Scientist: The target is a DUF1573 domain-containing protein from Bacteroidota, possibly just one domain of it: MKHFWLRSFTWPLLLFFAIHTDGALVRWTNGTEHDFGELRLGRTAVHRFVFENTTSEPIVLQTVRTECGCTVADWSEEPIRPQQKSEVVIEFHADQSGYFRKKIKVYFDRQRRAELLWISGTVQ

The starting binder is a nanobody, numbered sequentially along its chain: QVQLVETGGGLVQPGGSLRLSCAASGFTFSTAGMGWARQVPGKGLEWVSYILFSGTIYYQDSVKGRFTISRDNAKSTVYLQMNSLKPEDTAVYYCATRYYSGSSGEVRTSWGQGTQVTVSS

Structure prediction before any mutation:
Amino acid sequence: MKHFWLRSFTWPLLLFFAIHTDGALVRWTNGTEHDFGELRLGRTAVHRFVFENTTSEPIVLQTVRTECGCTVADWSEEPIRPQQKSEVVIEFHADQSGYFRKKIKVYFDRQRRAELLWISGTVQ
Amino acid sequence: QVQLVETGGGLVQPGGSLRLSCAASGFTFSTAGMGWARQVPGKGLEWVSYILFSGTIYYQDSVKGRFTISRDNAKSTVYLQMNSLKPEDTAVYYCATRYYSGSSGEVRTSWGQGTQVTVSS
């Protein structure tokens, strides 16, 4: 244990606050999860995930992967400028009864790791 | 099979107008993103405009205010109204679609064969 940390009174939190940006490329302004609640079998449901480019450079949304043909996505081809907002539109087709929780992977040109979004609900 | 057939290109004077149409088939049009890209002589392929299946519209800055994209889901057709045309708009214009098919959860992109637009005095 390094005892000299206690003597400096420099907050590790203050230092990590300056570096503890989560390194996020984007901020999802209305969250990363959406619960559709109860859906009737055969219904179509739509949700928009909104994000903002938090970097100092334009970014491009390259692709969105879904888990099944029950979920489709759409997005802009335009580069998103710093502080500009854009969206991922999700359409879900409730073609199987029961509870669902589906992952949506959003890939940007400046980040190897996908951004993760989730939709859930119960089809009756 | 996916088909995208562009029409409406041609020769027009600077300041003129053209309306491009793209008839689509072979996929569910109402849940597909639709757009226009162009191949400008001496440059790469660049997007021009995109309309989401939700109806939200995006334009490249150089065409904003001059071009209008629209879609008619009943006719499976996307349009590009091009006004105030400039020599710099001379290009082959391609209709493009982004759609999901099958169970893989992966998007596919398909392109038309293109239509020539020439803006010249």
């Amino acid at each position: 244990m390094k005892h000299f940390w206690l003597r400096s009174f420099t907050w590790p939190l203050l230092l990590f606050f300056a570096i503890h940006t989560d390194g996020a490329l984007v901020r999802w302004t209305n969250g990363t999860e959406h619960d559709f609640g109860e859906l009737r079998l055969g219904r179509t449901a739509v949700h928009r995930f909104v994000f903002e480019n938090t970097t100092s450079e334009p970014i491009v949304l390259q692709t969105v992967r879904t888990e099944c043909g029950c979920t489709v996505a759409d997005w802009s081809e335009e580069p998103i400028r710093p502080q500009q907002k854009s969206e991922v539109v999700i359409e879900f087709h409730a073609d199987q009864s029961g509870y669902f929780r589906k992952k949506i992977k959003v890939y940007f040109d400046r980040q190897r790791r996908a951004e993760l979004l989730w939709i859930s609900g119960t089809v009756q | 099979q996916v088909q995208l057939v562009e029409t409406g290109g041609g020769l027009v004077q600077p300041g003129g107008s053209l309306r491009l149409s793209c008839a689509a088939s072979g996929f569910t049009f109402s849940t597909a993103g639709m757009g226009w890209a162009r191949q400008v002589p001496g440059k790469g392929l660049e997007w021009v405009s995109y309309i989401l299946f939700s109806g939200t519209i995006y334009y490249q800055d150089s065409v904003k205010g001059r071009f209008t994209i629209s879609r008619d889901n009943a006719k499976s057709t996307v349009y590009l109204q091009m006004n105030s045309l400039k020599p710099e708009d001379t290009a082959v214009y391609y209709c493009a679609t982004r759609y999901y098919s099958g169970s893989s959860g992966e998007v596919r992109t398909s392109w038309g064969q293109g239509t020539q637009v020439t803006v010249s005095s």

How does it sit?

Colleague: All structures and binding effects here are computed, not measured. The binder's CDR2 and CDR3 lie along the target's V72 to E77, a strand and loop that mix greasy and acidic side chains. CDR3 also reaches the target's V64 to T66, while framework W47 rests against the target's E78.

Scientist: The first round is A32→P in the binder's CDR1, where alanine grazes the target's D74. What is the consequence?

Colleague: Greatly reduced predicted binding, with no reliable pose. Proline restricts the backbone and lacks an amide hydrogen, so it may distort the loop.

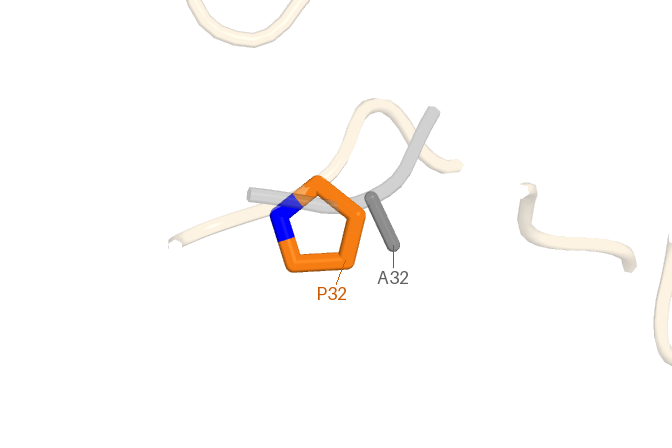
A32→P, with no target residue near enough to draw; close-ups show old side chains gray, new ones orange and target residues blue. These views use one predicted model apiece and draw its polar contacts as dashes; the text counts only contacts that most of the models share.

Scientist: R98 in CDR3 forms salt bridges with the target's D74 and E77, lies against W75 and hydrogen-bonds to its backbone. Is R98→F better, worse or a tie?

Colleague: Far worse in the prediction, which cannot place the binder confidently. Phenylalanine could cover tryptophan, but offers the acids no charge.

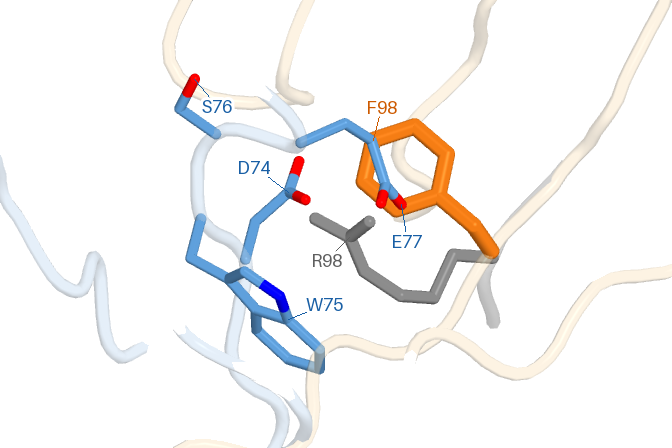
R98→F laid onto the earlier pose, beside target D74, W75, S76 and E77.

Scientist: How does R98→I, at that same spot, affect the favourability of binding?

Colleague: The computed favourability drops steeply, again without a dependable pose. Isoleucine is short and nonpolar, so presumably cannot bridge the acids.

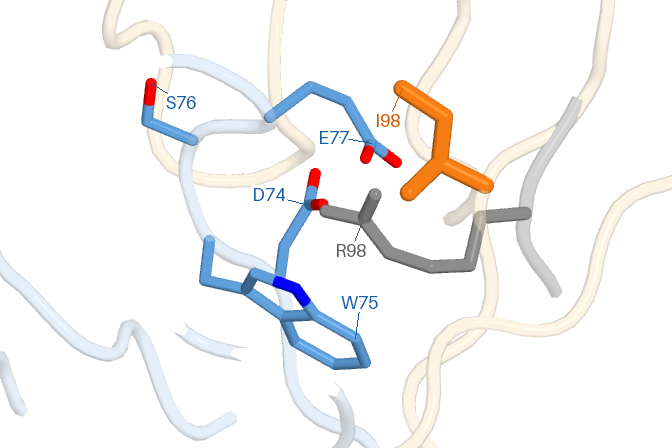
R98→I overlaid on the earlier pose, with target D74 to E77.

Scientist: Suppose that arginine gives way to a ring with a hydroxyl, R98→Y?

Colleague: Binding is expected to weaken greatly, and no convincing pose emerges. All three replacements remove the positive charge, which suggests this acidic patch needs it.

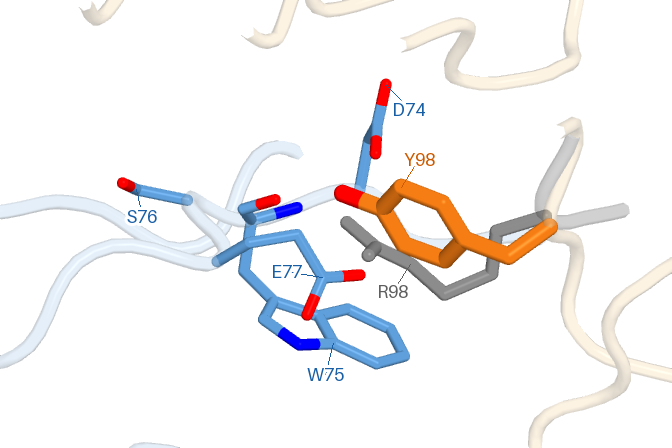
R98→Y placed on the earlier pose, near target D74 to E77.

Scientist: Y100 in CDR3 hydrogen-bonds to the target's V64 backbone and leans on T66, V72 and A73. Does Y100→G impair binding?

Colleague: Yes, severely in the model, leaving the pose uncertain. Glycine removes a ring that spans two target segments, and may loosen the loop too.

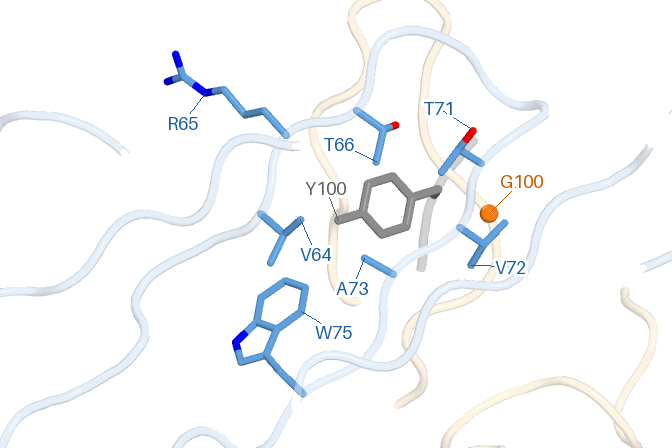
Y100→G among target V64, T66, V72, A73 and their neighbours.

Scientist: G33 in CDR1 only brushes the target's D74. What follows from G33→V?

Colleague: Sharply reduced predicted binding and no trustworthy pose. Valine branches right beside the backbone and may crowd this spot. The starting sequence remains the working design.

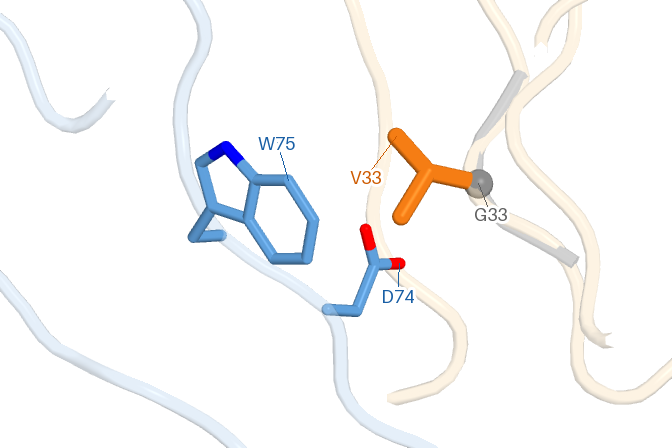
G33→V laid onto the earlier pose, near target D74 and W75.

Scientist: L52 in CDR2 rests on the target's D74, W75 and E87. How does L52→G rate?

Colleague: Better in the prediction, so it enters the working design. Glycine scarcely meets D74, but the binder's S54 now lies against that aspartate, hydrogen-bonding through both backbone and side chain. The binder's F53, T56 and Y58 lose contacts with the target's V89, E87 and S76 respectively. Removing bulk probably lets CDR2 settle around D74.

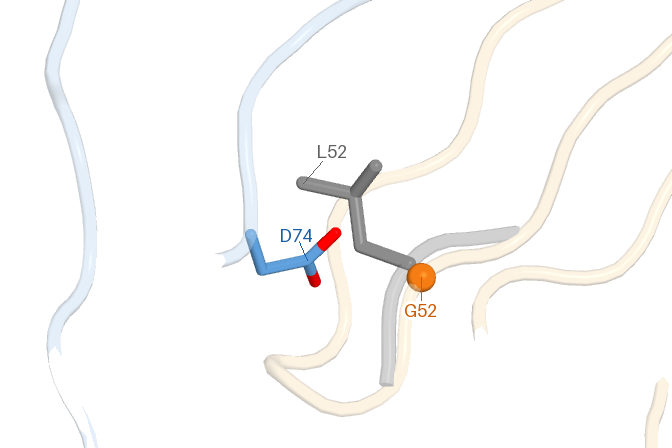
L52→G beside target D74, with the old binder laid onto the new pose.

Scientist: G33 now grazes the target's W5. What does G33→L do to favourability?

Colleague: The computed favourability goes up, and leucine is carried forward. It lightly touches the target's D74 and W75, while the binder's Y50 trades its hydrogen bond to D74 for bonds to the E77 and E78 backbone. Leucine branches farther out than valine and may fit more easily, but valine was tried with L52 present, so shape and context cannot be separated.

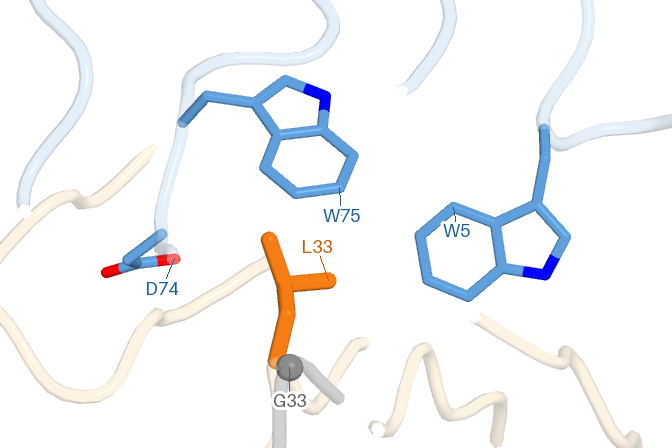
G33→L with target W5, D74 and W75.

Scientist: Y50 in CDR2 makes those backbone bonds and lies against the target's E77. Suppose we introduce Y50→N?

Colleague: Binding is expected to weaken. Asparagine hardly reaches E77, and the binder's S54 loses a backbone hydrogen bond to the target's R48. The side chain is probably too small to cover this loop.

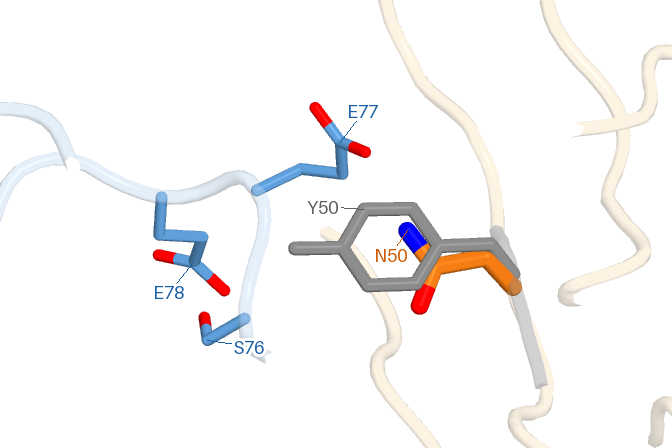
Y50→N near target S76, E77 and E78.

Scientist: F53 in CDR2 covers the target's V72, A73, D74 and E91, and its backbone hydrogen-bonds to D74. Does F53→V impair binding?

Colleague: Yes, heavily in the prediction, with no credible pose. Valine is hydrophobic too, but likely cannot span the strand surface as a broad ring does.

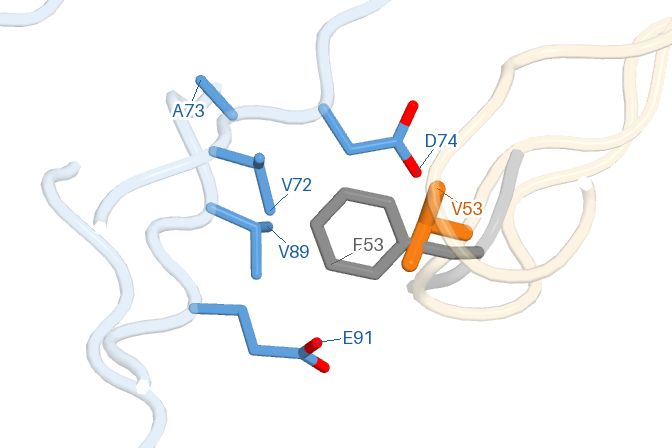
F53→V overlaid on the earlier pose, with target V72, A73, D74, V89 and E91.

Scientist: T109 in CDR3 has no lasting contact with the target. What is the consequence of T109→Y?

Colleague: Enhanced predicted binding, so it joins G52 and L33 in the working design. Tyrosine lies against the target's W5 and E77 and hydrogen-bonds to E77. The binder's W47 also meets E77, though its T56 leaves the target's S76. The longer side chain seems to reach surface that threonine could not.

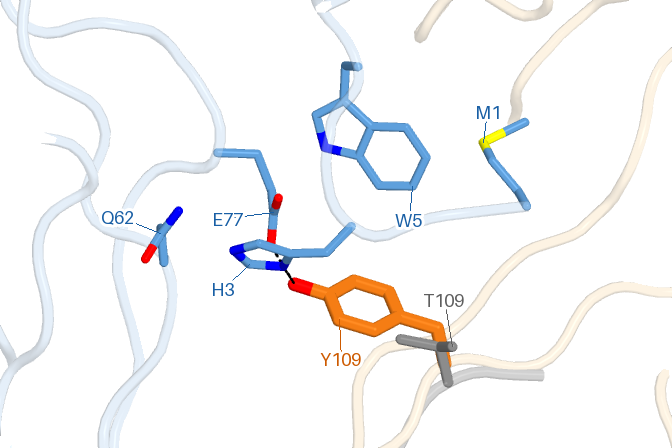
T109→Y with target M1, H3, W5, Q62 and E77.

Scientist: G52 just skims the target's D74. Better, worse or tie for G52→K?

Colleague: Far worse, by the prediction. Lysine presses against D74 without forming a salt bridge, and the binder's S54 loses its side-chain contacts there. As with leucine, bulk probably keeps CDR2 from settling, even with a complementary charge.

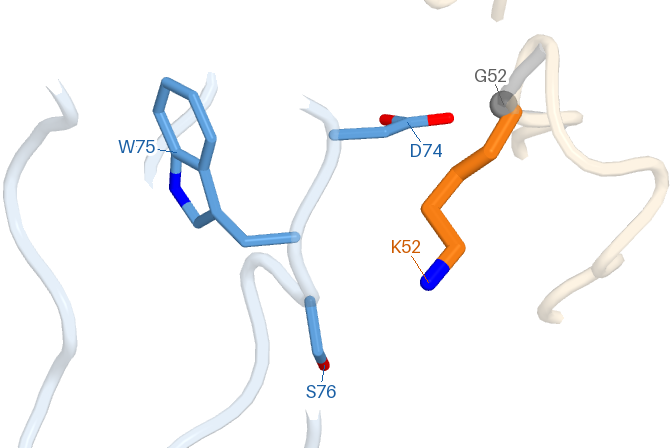
G52→K beside target D74, W75 and S76.

Scientist: L33 lightly touches the target's D74, W75 and E77. How does L33→T affect favourability?

Colleague: It goes down in the model. Threonine gains a hydrogen bond to D74, but the binder's W47 loses contact with E77. Like valine, threonine branches next to the backbone, which may suit this position poorly.

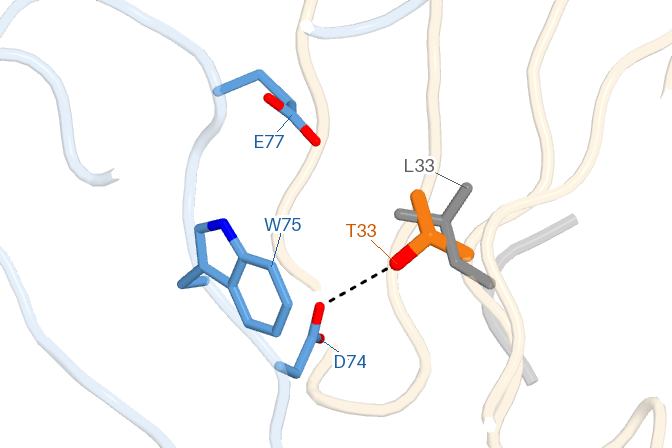
L33→T near target D74, W75 and E77.

Scientist: G105 in CDR3 hydrogen-bonds to the target's T66, backbone to backbone. What would G105→K do?

Colleague: Little change is predicted, so glycine stays. Lysine keeps the bond and adds contact with T66 and E67. The backbone likely does the useful work here.

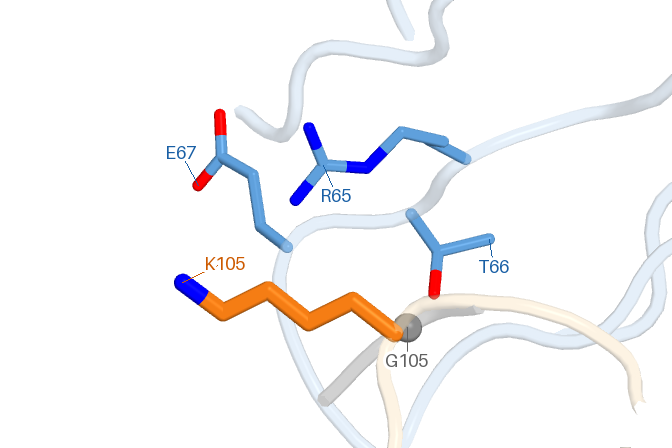
G105→K with target R65, T66 and E67.

Scientist: S54 in CDR2 touches the target's D74 and V89, bonding to R48 and D74 through its backbone and to D74 through its hydroxyl. Does S54→A impair binding?

Colleague: No, predicted binding is about the same, and serine stays. Alanine retains the backbone bonds and the V89 contact. The hydroxyl appears dispensable, so its bond alone is unlikely to explain the results at position 52.

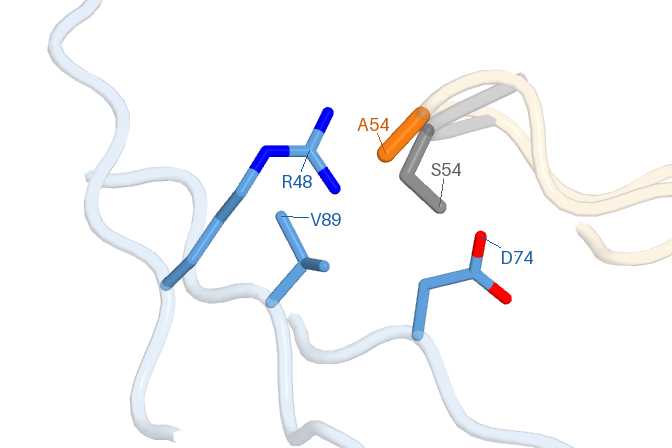
S54→A with target R48, D74 and V89.

Scientist: V107 in CDR3 sits against the target's W75. What comes of V107→L?

Colleague: Greatly reduced predicted binding. Leucine still meets W75, but the binder's G105 loses its bond to the target's T66, E106 its packing on R65, and W47 its contact with E77. The extra length may push CDR3 out of position.

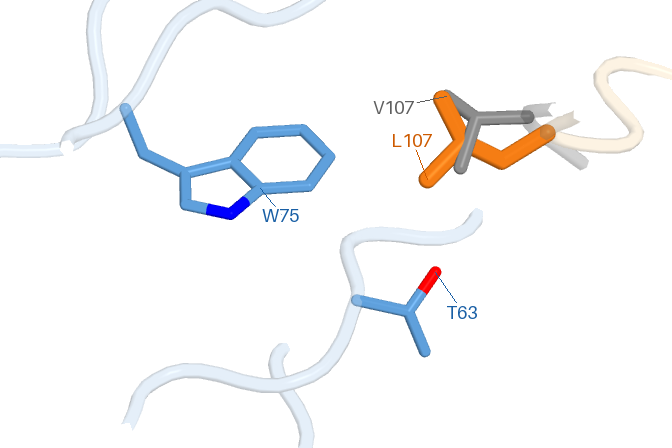
V107→L beside target T63 and W75.

Scientist: Y50 now hydrogen-bonds to the target's S76 and the E77 backbone, and lies against E77. How does Y50→F rate?

Colleague: A predicted tie, so tyrosine stays. Phenylalanine lies against S76 and E77 without those bonds. Taken with asparagine, this suggests the ring matters more than the hydroxyl.

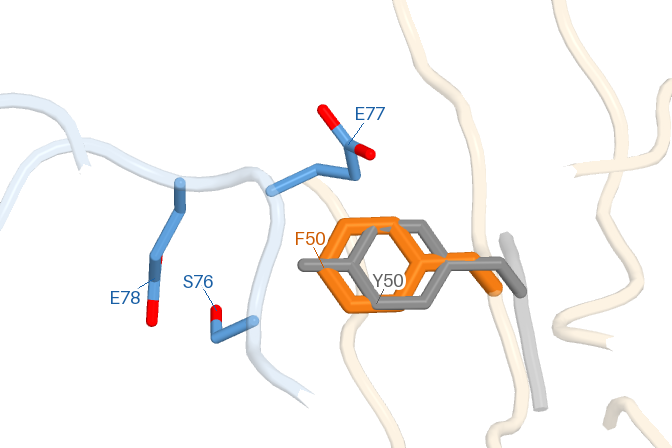
Y50→F with target S76, E77 and E78.

Scientist: Which design comes out best overall?

Colleague: The one carrying L52→G, G33→L and T109→Y, with a confidently modelled interface and far better predicted binding than the start: QVQLVETGGGLVQPGGSLRLSCAASGFTFSTALMGWARQVPGKGLEWVSYIGFSGTIYYQDSVKGRFTISRDNAKSTVYLQMNSLKPEDTAVYYCATRYYSGSSGEVRYSWGQGTQVTVSS

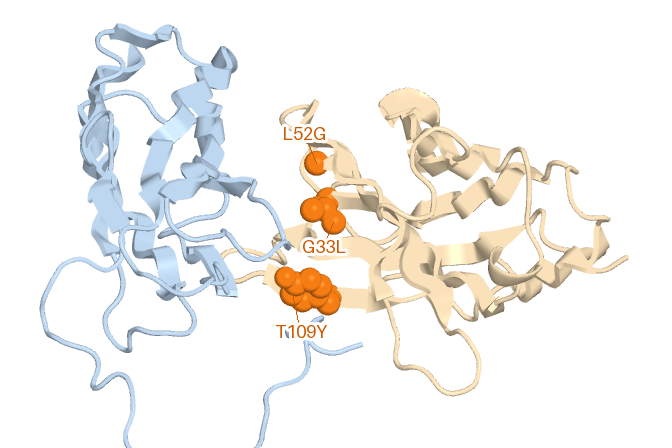
The final complex, target pale blue and binder pale orange, with side chains that differ from the start as orange spheres.

Scientist: So what does this target want from a binder?

Colleague: The predictions favor a binder built around the target's V72 to E77. They favor arginine at binder position 98, between the target's D74 and E77, and aromatic rings at 53 and 100 over V72 and A73. A ring also suits 50, with or without a hydroxyl, and tyrosine at 109 extends the interface to the target's W5 and E77. Fit matters nearby: glycine at 52, valine at 107 and, alongside G52, leucine at 33. Positions 54 and 105 seem to work mainly through their backbones and tolerate the replacements tried.

The predictions argue against losing the charge at 98, shrinking the rings at 50, 53 or 100, adding bulk at 52 or 107, putting proline at 32, or using side chains that branch beside the backbone at 33.